The target was a bacterial integron gene cassette protein.

Target sequence: MTAIGIPKDVQSSAQQIVERFNQANLRSSAVYVARFKGMYLYLDRKDYGSAPVAICRLKYTGSFNNWGFAIFKHSSNRYDSEEFMFPGAIYLDGTIEGAMRCSLEAYPP

Starting nanobody, numbered sequentially along the chain: DVQLVESGGGLVQPGGSLRLSCAASGFTFSSSVMSWFRQAPGKEREFIGAITGADYPMYYADSEKGRFTISRDNSKNTLYLQMNSLRPEDTAVYYCAAEVRSGGWGLDGIDYWGQGTLVTVSS

The predicted pose of the binder on its target:
């Protein structure tokens, strides 16, 4: 039975992935910050110590590594789950890592 | 030499189904983002959906409403579009497209286009 919201063990696994990605790929230039709300994992990013900025959102589908992806569109100030035509889309594979790699290409720090 | 060759178009009655194919050659298909577009007479080319080399699909919700399914077979270098519950409004030339390099936003990201296959939905 799927509870409202992302299960706690999934949240913990997702948080670990985000933290490892930050350390391996970003170091001092940027830091992704995970927020969980409802069925969504929001990935905001602090670039060079700035305040967090919306980058993308991942929808939990009940299967780990099959996350729905939506890039944040600053021009419309919303997440757009139907937009595929952006830099880095080639990296989308349903994983959190693929989404983070994609969003780095779409929004370089 | 890159080629994208669509097939499977034709005349179909409303409510019918068609499966379109796009045979690809001349690039690394398995690492490309493949997509379908359509263009009805007198209208702009319309995005239908895309699928990454890892079988990750993306759709425009309004145009499909669960009627269309995009898929790919990387072992055959072929992209598919399964269209069900067809309506006269689906009459268009359907185009296969490929994004091979990490590109720009919108249509600027498309590197190659097929020549199209005509789908006519009429009694």

All structures and outcomes below came from computational prediction, and none was measured.

The first candidate carried S102E in CDR3, where the serine hydrogen-bonded to target E105 and the backbone of target G88. With S102E, predicted association seemed to deteriorate sharply, and the starting design remained the reference. No reliable pose emerged. Glutamate probably removed a hydrogen-bond donor while bringing two negative charges together.

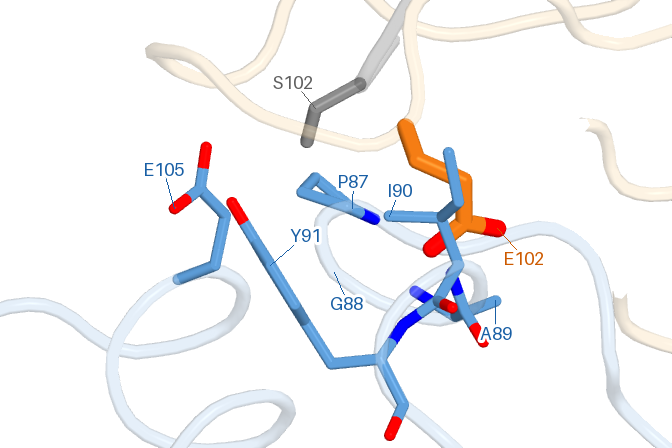
S102E overlaid on the reference pose near target G88 and E105, with the old side chain gray, the new one orange and target residues blue. Each close-up shows one of several predicted models, with close polar atoms joined by dashes; only those that persist from model to model count as bonds in the text.

S31L/A54D/I110A changed one residue in each CDR. S31 grazed target I90, A54 rested on target D93, and I110 lay against target M85. Per the model, the combination probably impaired recognition severely, and it was dropped. The binder could not be placed with confidence. Repulsion between D54 and target D93 was one plausible cause, though no substitution was isolated.

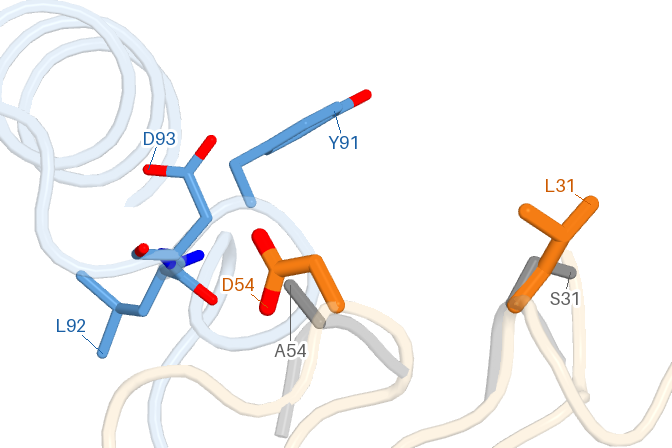
A54D and S31L overlaid on the reference pose, with target Y91, L92 and D93.

G104Y replaced a CDR3 glycine that skimmed target M85, F86 and P87. When introduced, it greatly impaired predicted binding and was discarded. No dependable pose was found, perhaps because the loop needed glycine's flexibility or lacked room for a ring.

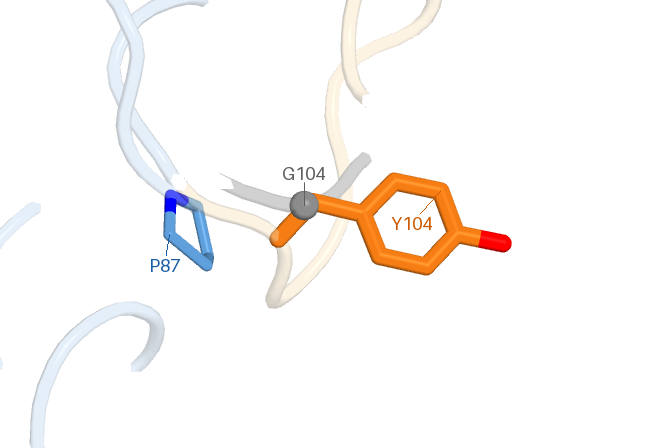
G104Y overlaid on the reference pose beside target P87.

A50Y enlarged a CDR2 residue that had no consistent target contact. Compared with the reference, this candidate showed a large loss of predicted affinity and was set aside. Its placement was uncertain, so contacts offered no explanation, although crowding was conceivable.

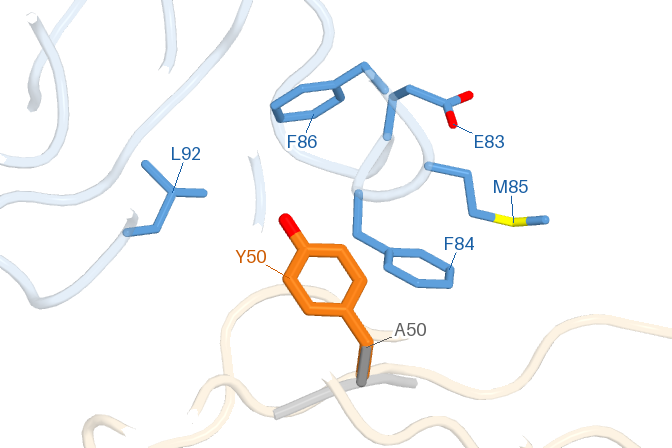
A50Y overlaid on the reference pose near target F84, M85 and F86.

In V33F/E99Q, V33 of CDR1 had leaned on target I90, while E99 of CDR3 had brushed target F84 and F86. With this pair, predicted association seemed to improve, and the candidate became the reference. F33 met target A89 and I90, and Q99 lightly touched target M85 and I90. Binder F47 and T52 gained contacts with target M85 and I90, respectively, while W105 lost target K73. Either added packing or removal of a charge beside nonpolar residues could have helped.

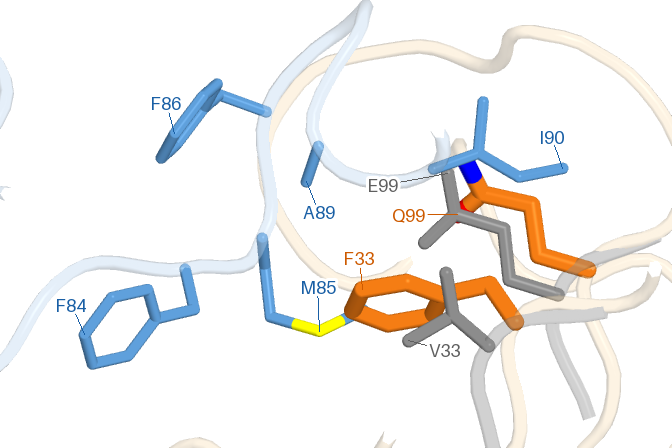
V33F/E99Q with target M85, A89 and I90.

S31R/F33V/L107Y restored the CDR1 valine alongside two new substitutions. S31 had grazed target I90, F33 had covered target A89 and I90, and L107 in CDR3 had no persistent contact in this reference. Per the model, the set probably enhanced recognition, and it was carried forward. Binder Y107 and framework F37 now pressed against target F84, V33 reached target M85, A89 and I90, and R31 stayed marginal. Binder M58 shifted from target F84 to F86 and L92. Aromatic packing around target F84 was a plausible but unisolated cause, and phenylalanine at binder position 33 appeared dispensable.

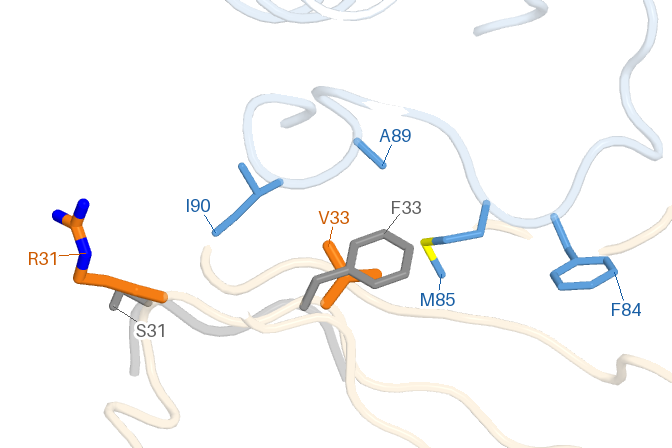
F33V and S31R with target F84, M85, A89 and I90.

G103L/W105V altered CDR3, where G103 brushed target P87 and W105 spread across target I71, K73, E83, F86, P87, A106 and Y107. Once introduced, the pair severely impaired modelled binding and was not kept. No credible pose remained. Valine could hardly have covered the indole's footprint, though leucine may also have disturbed the loop.

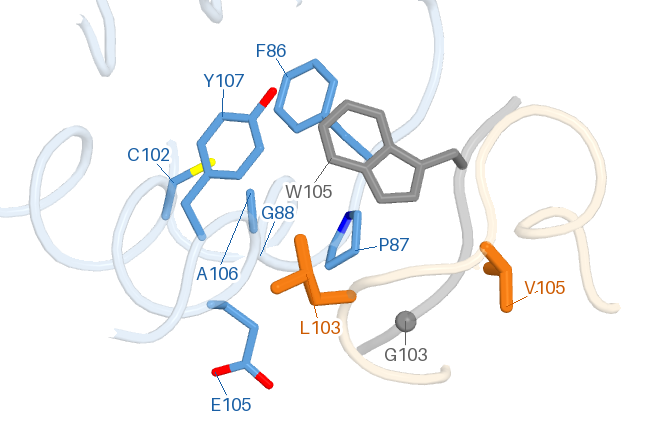
G103L/W105V overlaid on the reference pose near target F86, P87, A106 and Y107.

Q99N/G103L/G106S also lay within CDR3. Q99 rested on target M85, G103 skimmed target P87, and the G106 backbone hydrogen-bonded to target E83 and the M85 backbone. Relative to the reference, the candidate showed a steep loss of computed affinity and was dropped. Its pose was unresolved. Replacing both glycines may have distorted the backbone pairing, and the shorter asparagine may have lost packing.

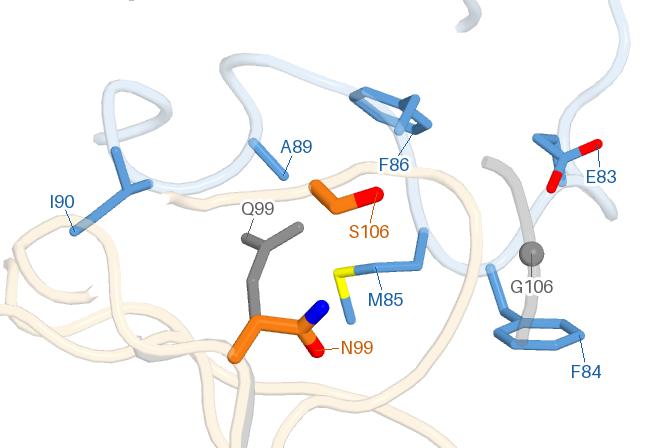
G106S and Q99N overlaid on the reference pose near target E83, F84 and M85.

M58W replaced a CDR2 methionine lying against target F86 and L92. With M58W, predicted association seemed to improve, making this the reference. W58 kept both contacts, added target A89 and hydrogen-bonded to the backbone of target F84. The indole probably suited this site by combining a broad nonpolar face with an NH donor that methionine lacks.

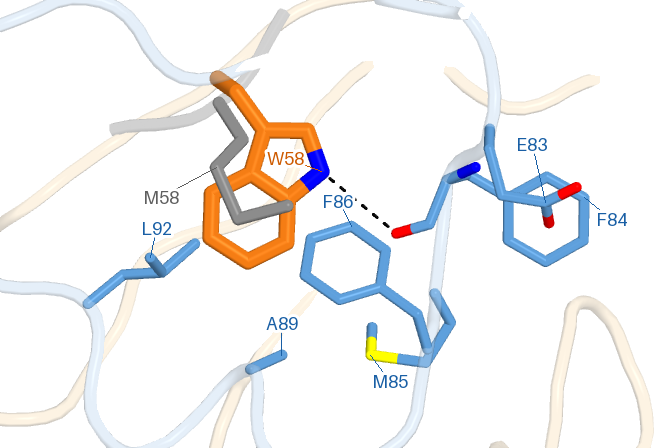
M58W with target F84, F86, A89 and L92.

A54G removed the CDR2 methyl group that sat against target D93. Per the model, it probably impaired recognition, so alanine stayed. G54 scarcely reached target D93, suggesting lost packing, possibly compounded by a looser loop.

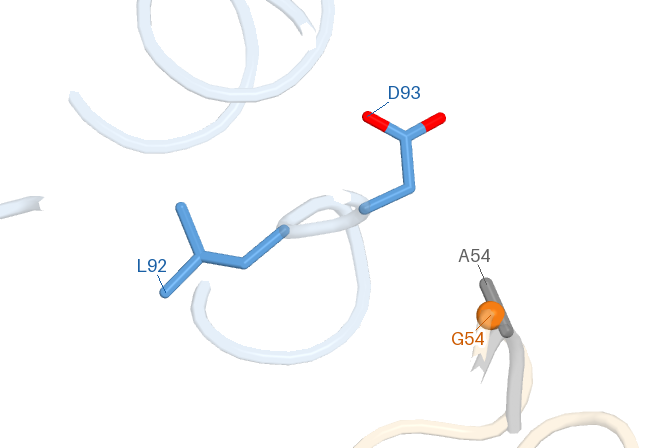
A54G with target L92 and D93.

Y107G/G109I redistributed bulk in CDR3, where binder Y107 contacted target F84 and G109 grazed target M85. When introduced, the pair strongly impaired predicted binding and was rejected. I109 settled against target M85 and F86, but G107 made no lasting contact, and W58 lost its hydrogen bond and its contact with target A89. The new aliphatic packing apparently could not offset these losses.

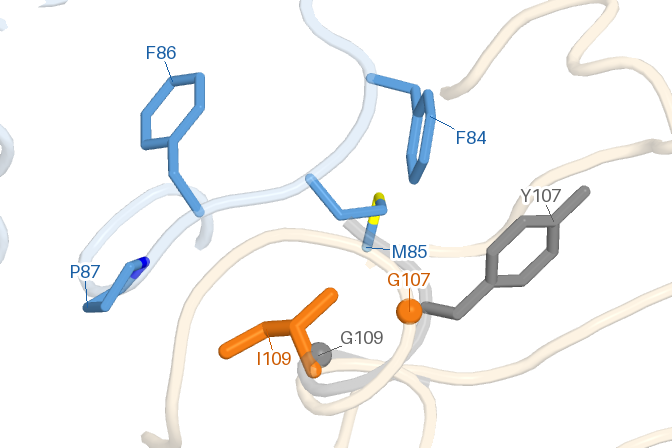
Y107G/G109I with target F84, M85, F86 and P87.

W58E/G104Y/W105I involved two interface tryptophans and the glycine skimming target M85 to P87. W58 had bonded to the target F84 backbone and covered F86, A89 and L92, while W105 had spanned target I71, E83, F86, P87, A106 and Y107. Against the reference, this candidate showed a large loss of expected affinity and was discarded. It had no trustworthy pose. Losing both indoles probably stripped away much nonpolar packing, though G104Y alone had already been very costly.

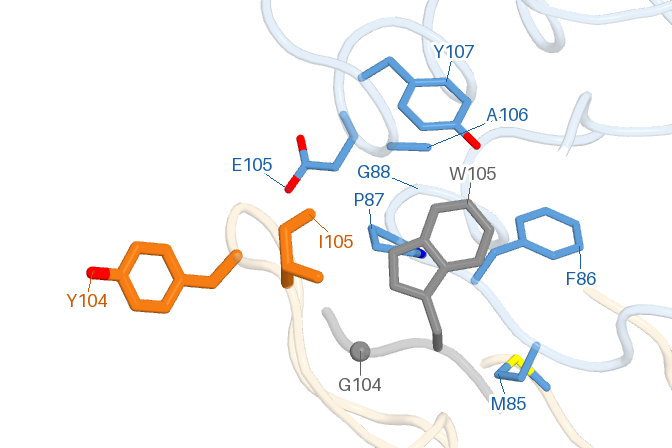
W105I and G104Y overlaid on the reference pose near target F86, P87, A106 and Y107.

Y56E/G103L paired CDR2 and CDR3 substitutions. Y56 hydrogen-bonded to the backbones of target W67 and F69 and lay across target L92, D93 and G94, while G103 brushed target P87. With both substitutions, predicted association seemed to deteriorate greatly, and the reference stood. E56 only grazed target N66, and L103 still just brushed target P87. Loss of the tyrosine's contacts, with an acid introduced near target D93, was the likelier explanation, although G103L was never tested alone.

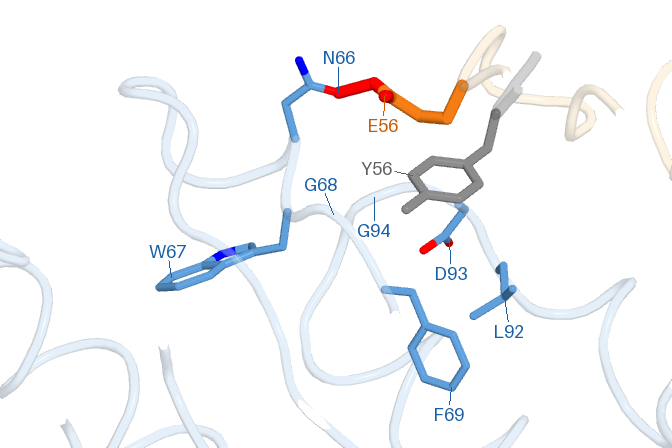
Y56E with target N66, W67, F69 and D93.

Y56I changed only that tyrosine, which bridged the target's W67/F69 backbone and L92 to G94 loop. Per the model, it probably impaired recognition severely, and it was not retained. I56 still touched target D93 and G94 but lost target L92 and both hydrogen bonds. Hydrophobicity apparently could not replace the ring's reach and its hydroxyl.

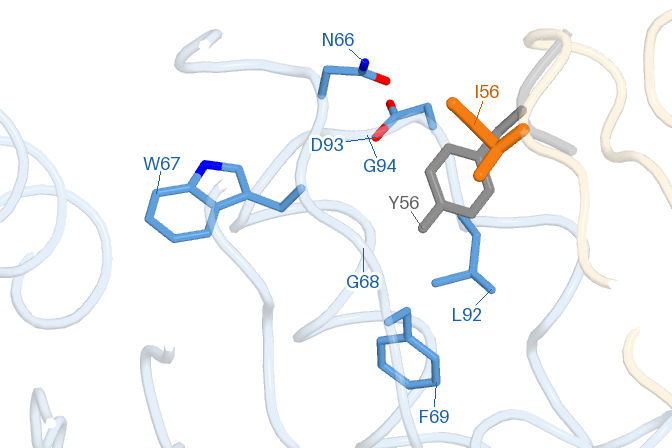
Y56I with target W67, F69, D93 and G94.

In T52M/G103V, T52 of CDR2 had contacted target L92 and hydrogen-bonded to its backbone, and G103 had skimmed target P87. Introducing the pair greatly impaired computed binding, so neither was kept. M52 touched target F84 and L92 without the hydrogen bond, and V103 remained peripheral. Binder Y56 and W58 lost their bonds to target F69 and F84, respectively, and A54 left target D93. The longer methionine may have displaced CDR2, though a contribution from valine could not be excluded.

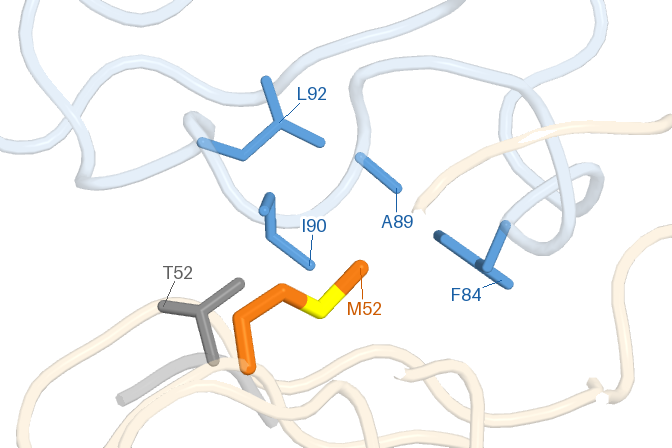
T52M with target F84, A89, I90 and L92.

T52I/Y56G/Y107I replaced the threonine bonded to target L92, the tyrosine bonded to target W67 and F69, and the tyrosine resting on target F84. Compared with the reference, the candidate showed a major loss of predicted affinity and was dropped. No convincing pose formed, plausibly because hydrogen bonds and aromatic surfaces were removed together.

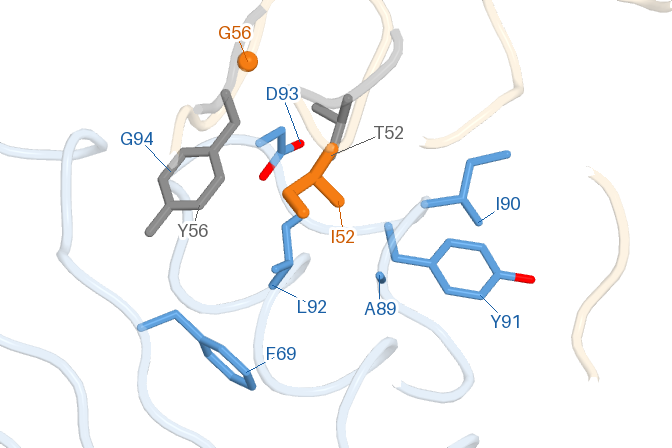
Y56G and T52I overlaid on the reference pose near target F69, L92 and D93.

Q99D/Y107D put two acids into CDR3, where binder Q99 had met target M85 and binder Y107 had met target F84. With these substitutions, modelled association seemed to deteriorate sharply, leaving the reference unchanged. The binding geometry was uncertain. Short, charged side chains were probably costly to bury against this nonpolar stretch.

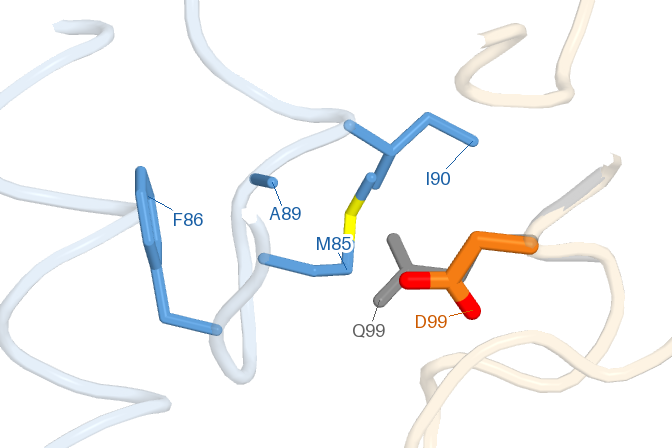
Q99D overlaid on the reference pose near target M85, F86, A89 and I90.

Y56R put a long cation in place of the ring that bonded to target W67 and F69 and covered target L92 to G94. Per the model, it probably impaired recognition greatly, and tyrosine was retained. R56 hydrogen-bonded to target N66 and the W67 backbone and touched target D93 and G94, but missed target F69 and L92. Binder T52 lost its hold on target L92, and W58 its bond to target F84. Arginine's new contacts seemed to come at the expense of the surrounding CDR2 fit.

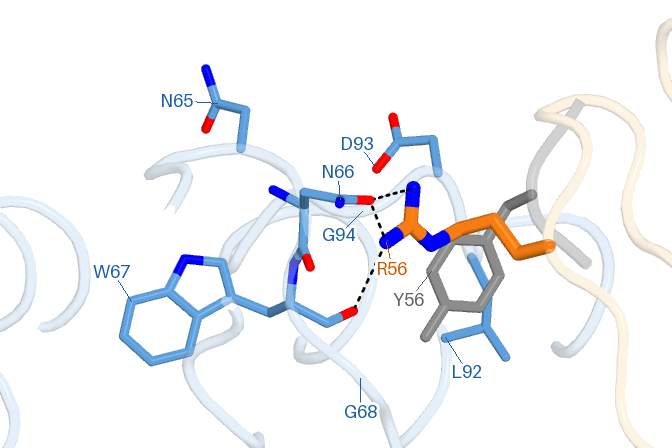
Y56R with target N66, W67, D93 and G94.

The best design overall carried S31R/M58W/E99Q/L107Y. It had a confidently modelled interface and was predicted to bind far better than the start.

Final sequence: DVQLVESGGGLVQPGGSLRLSCAASGFTFSRSVMSWFRQAPGKEREFIGAITGADYPWYYADSEKGRFTISRDNSKNTLYLQMNSLRPEDTAVYYCAAQVRSGGWGYDGIDYWGQGTLVTVSS

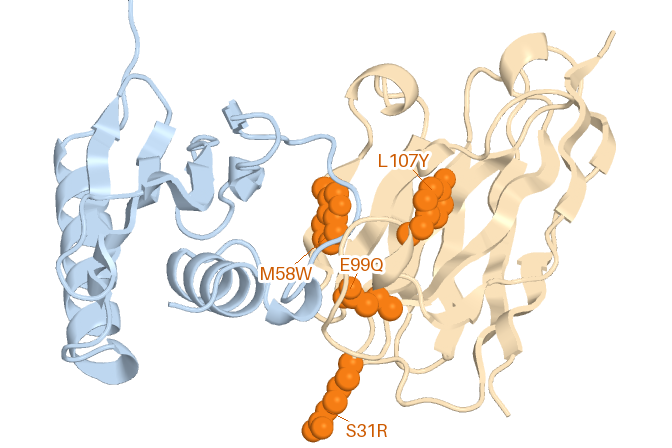
The final complex, with the target pale blue, the binder pale orange and side chains that differ from the start as orange spheres.

The predictions favored a binder that covered the target's nonpolar residues from F84 to L92 while hydrogen-bonding to exposed backbone. In CDR2, that meant a small hydroxyl residue at T52, a methyl at A54, and aromatics able to hydrogen-bond at Y56 and W58, with M58W the only gain traced to a single substitution. In CDR3, the preferred arrangement had a small donor at S102, a broad ring at W105, and G106 pairing with the backbone of target M85. Binder V33, neutral Q99 and I110 covered target M85, while binder Y107 joined framework F37 and F47 around target F84. Several of these preferences rested only on combined substitutions.

The predictions disfavored tyrosine at binder positions 50 and 104, glutamate at 102, glycine at 54 and every tested replacement of Y56. Combinations that introduced acids at binder positions 54, 58, 99 or 107, enlarged G103, replaced T52, or removed the rings of binder W105 or Y107 also fared poorly.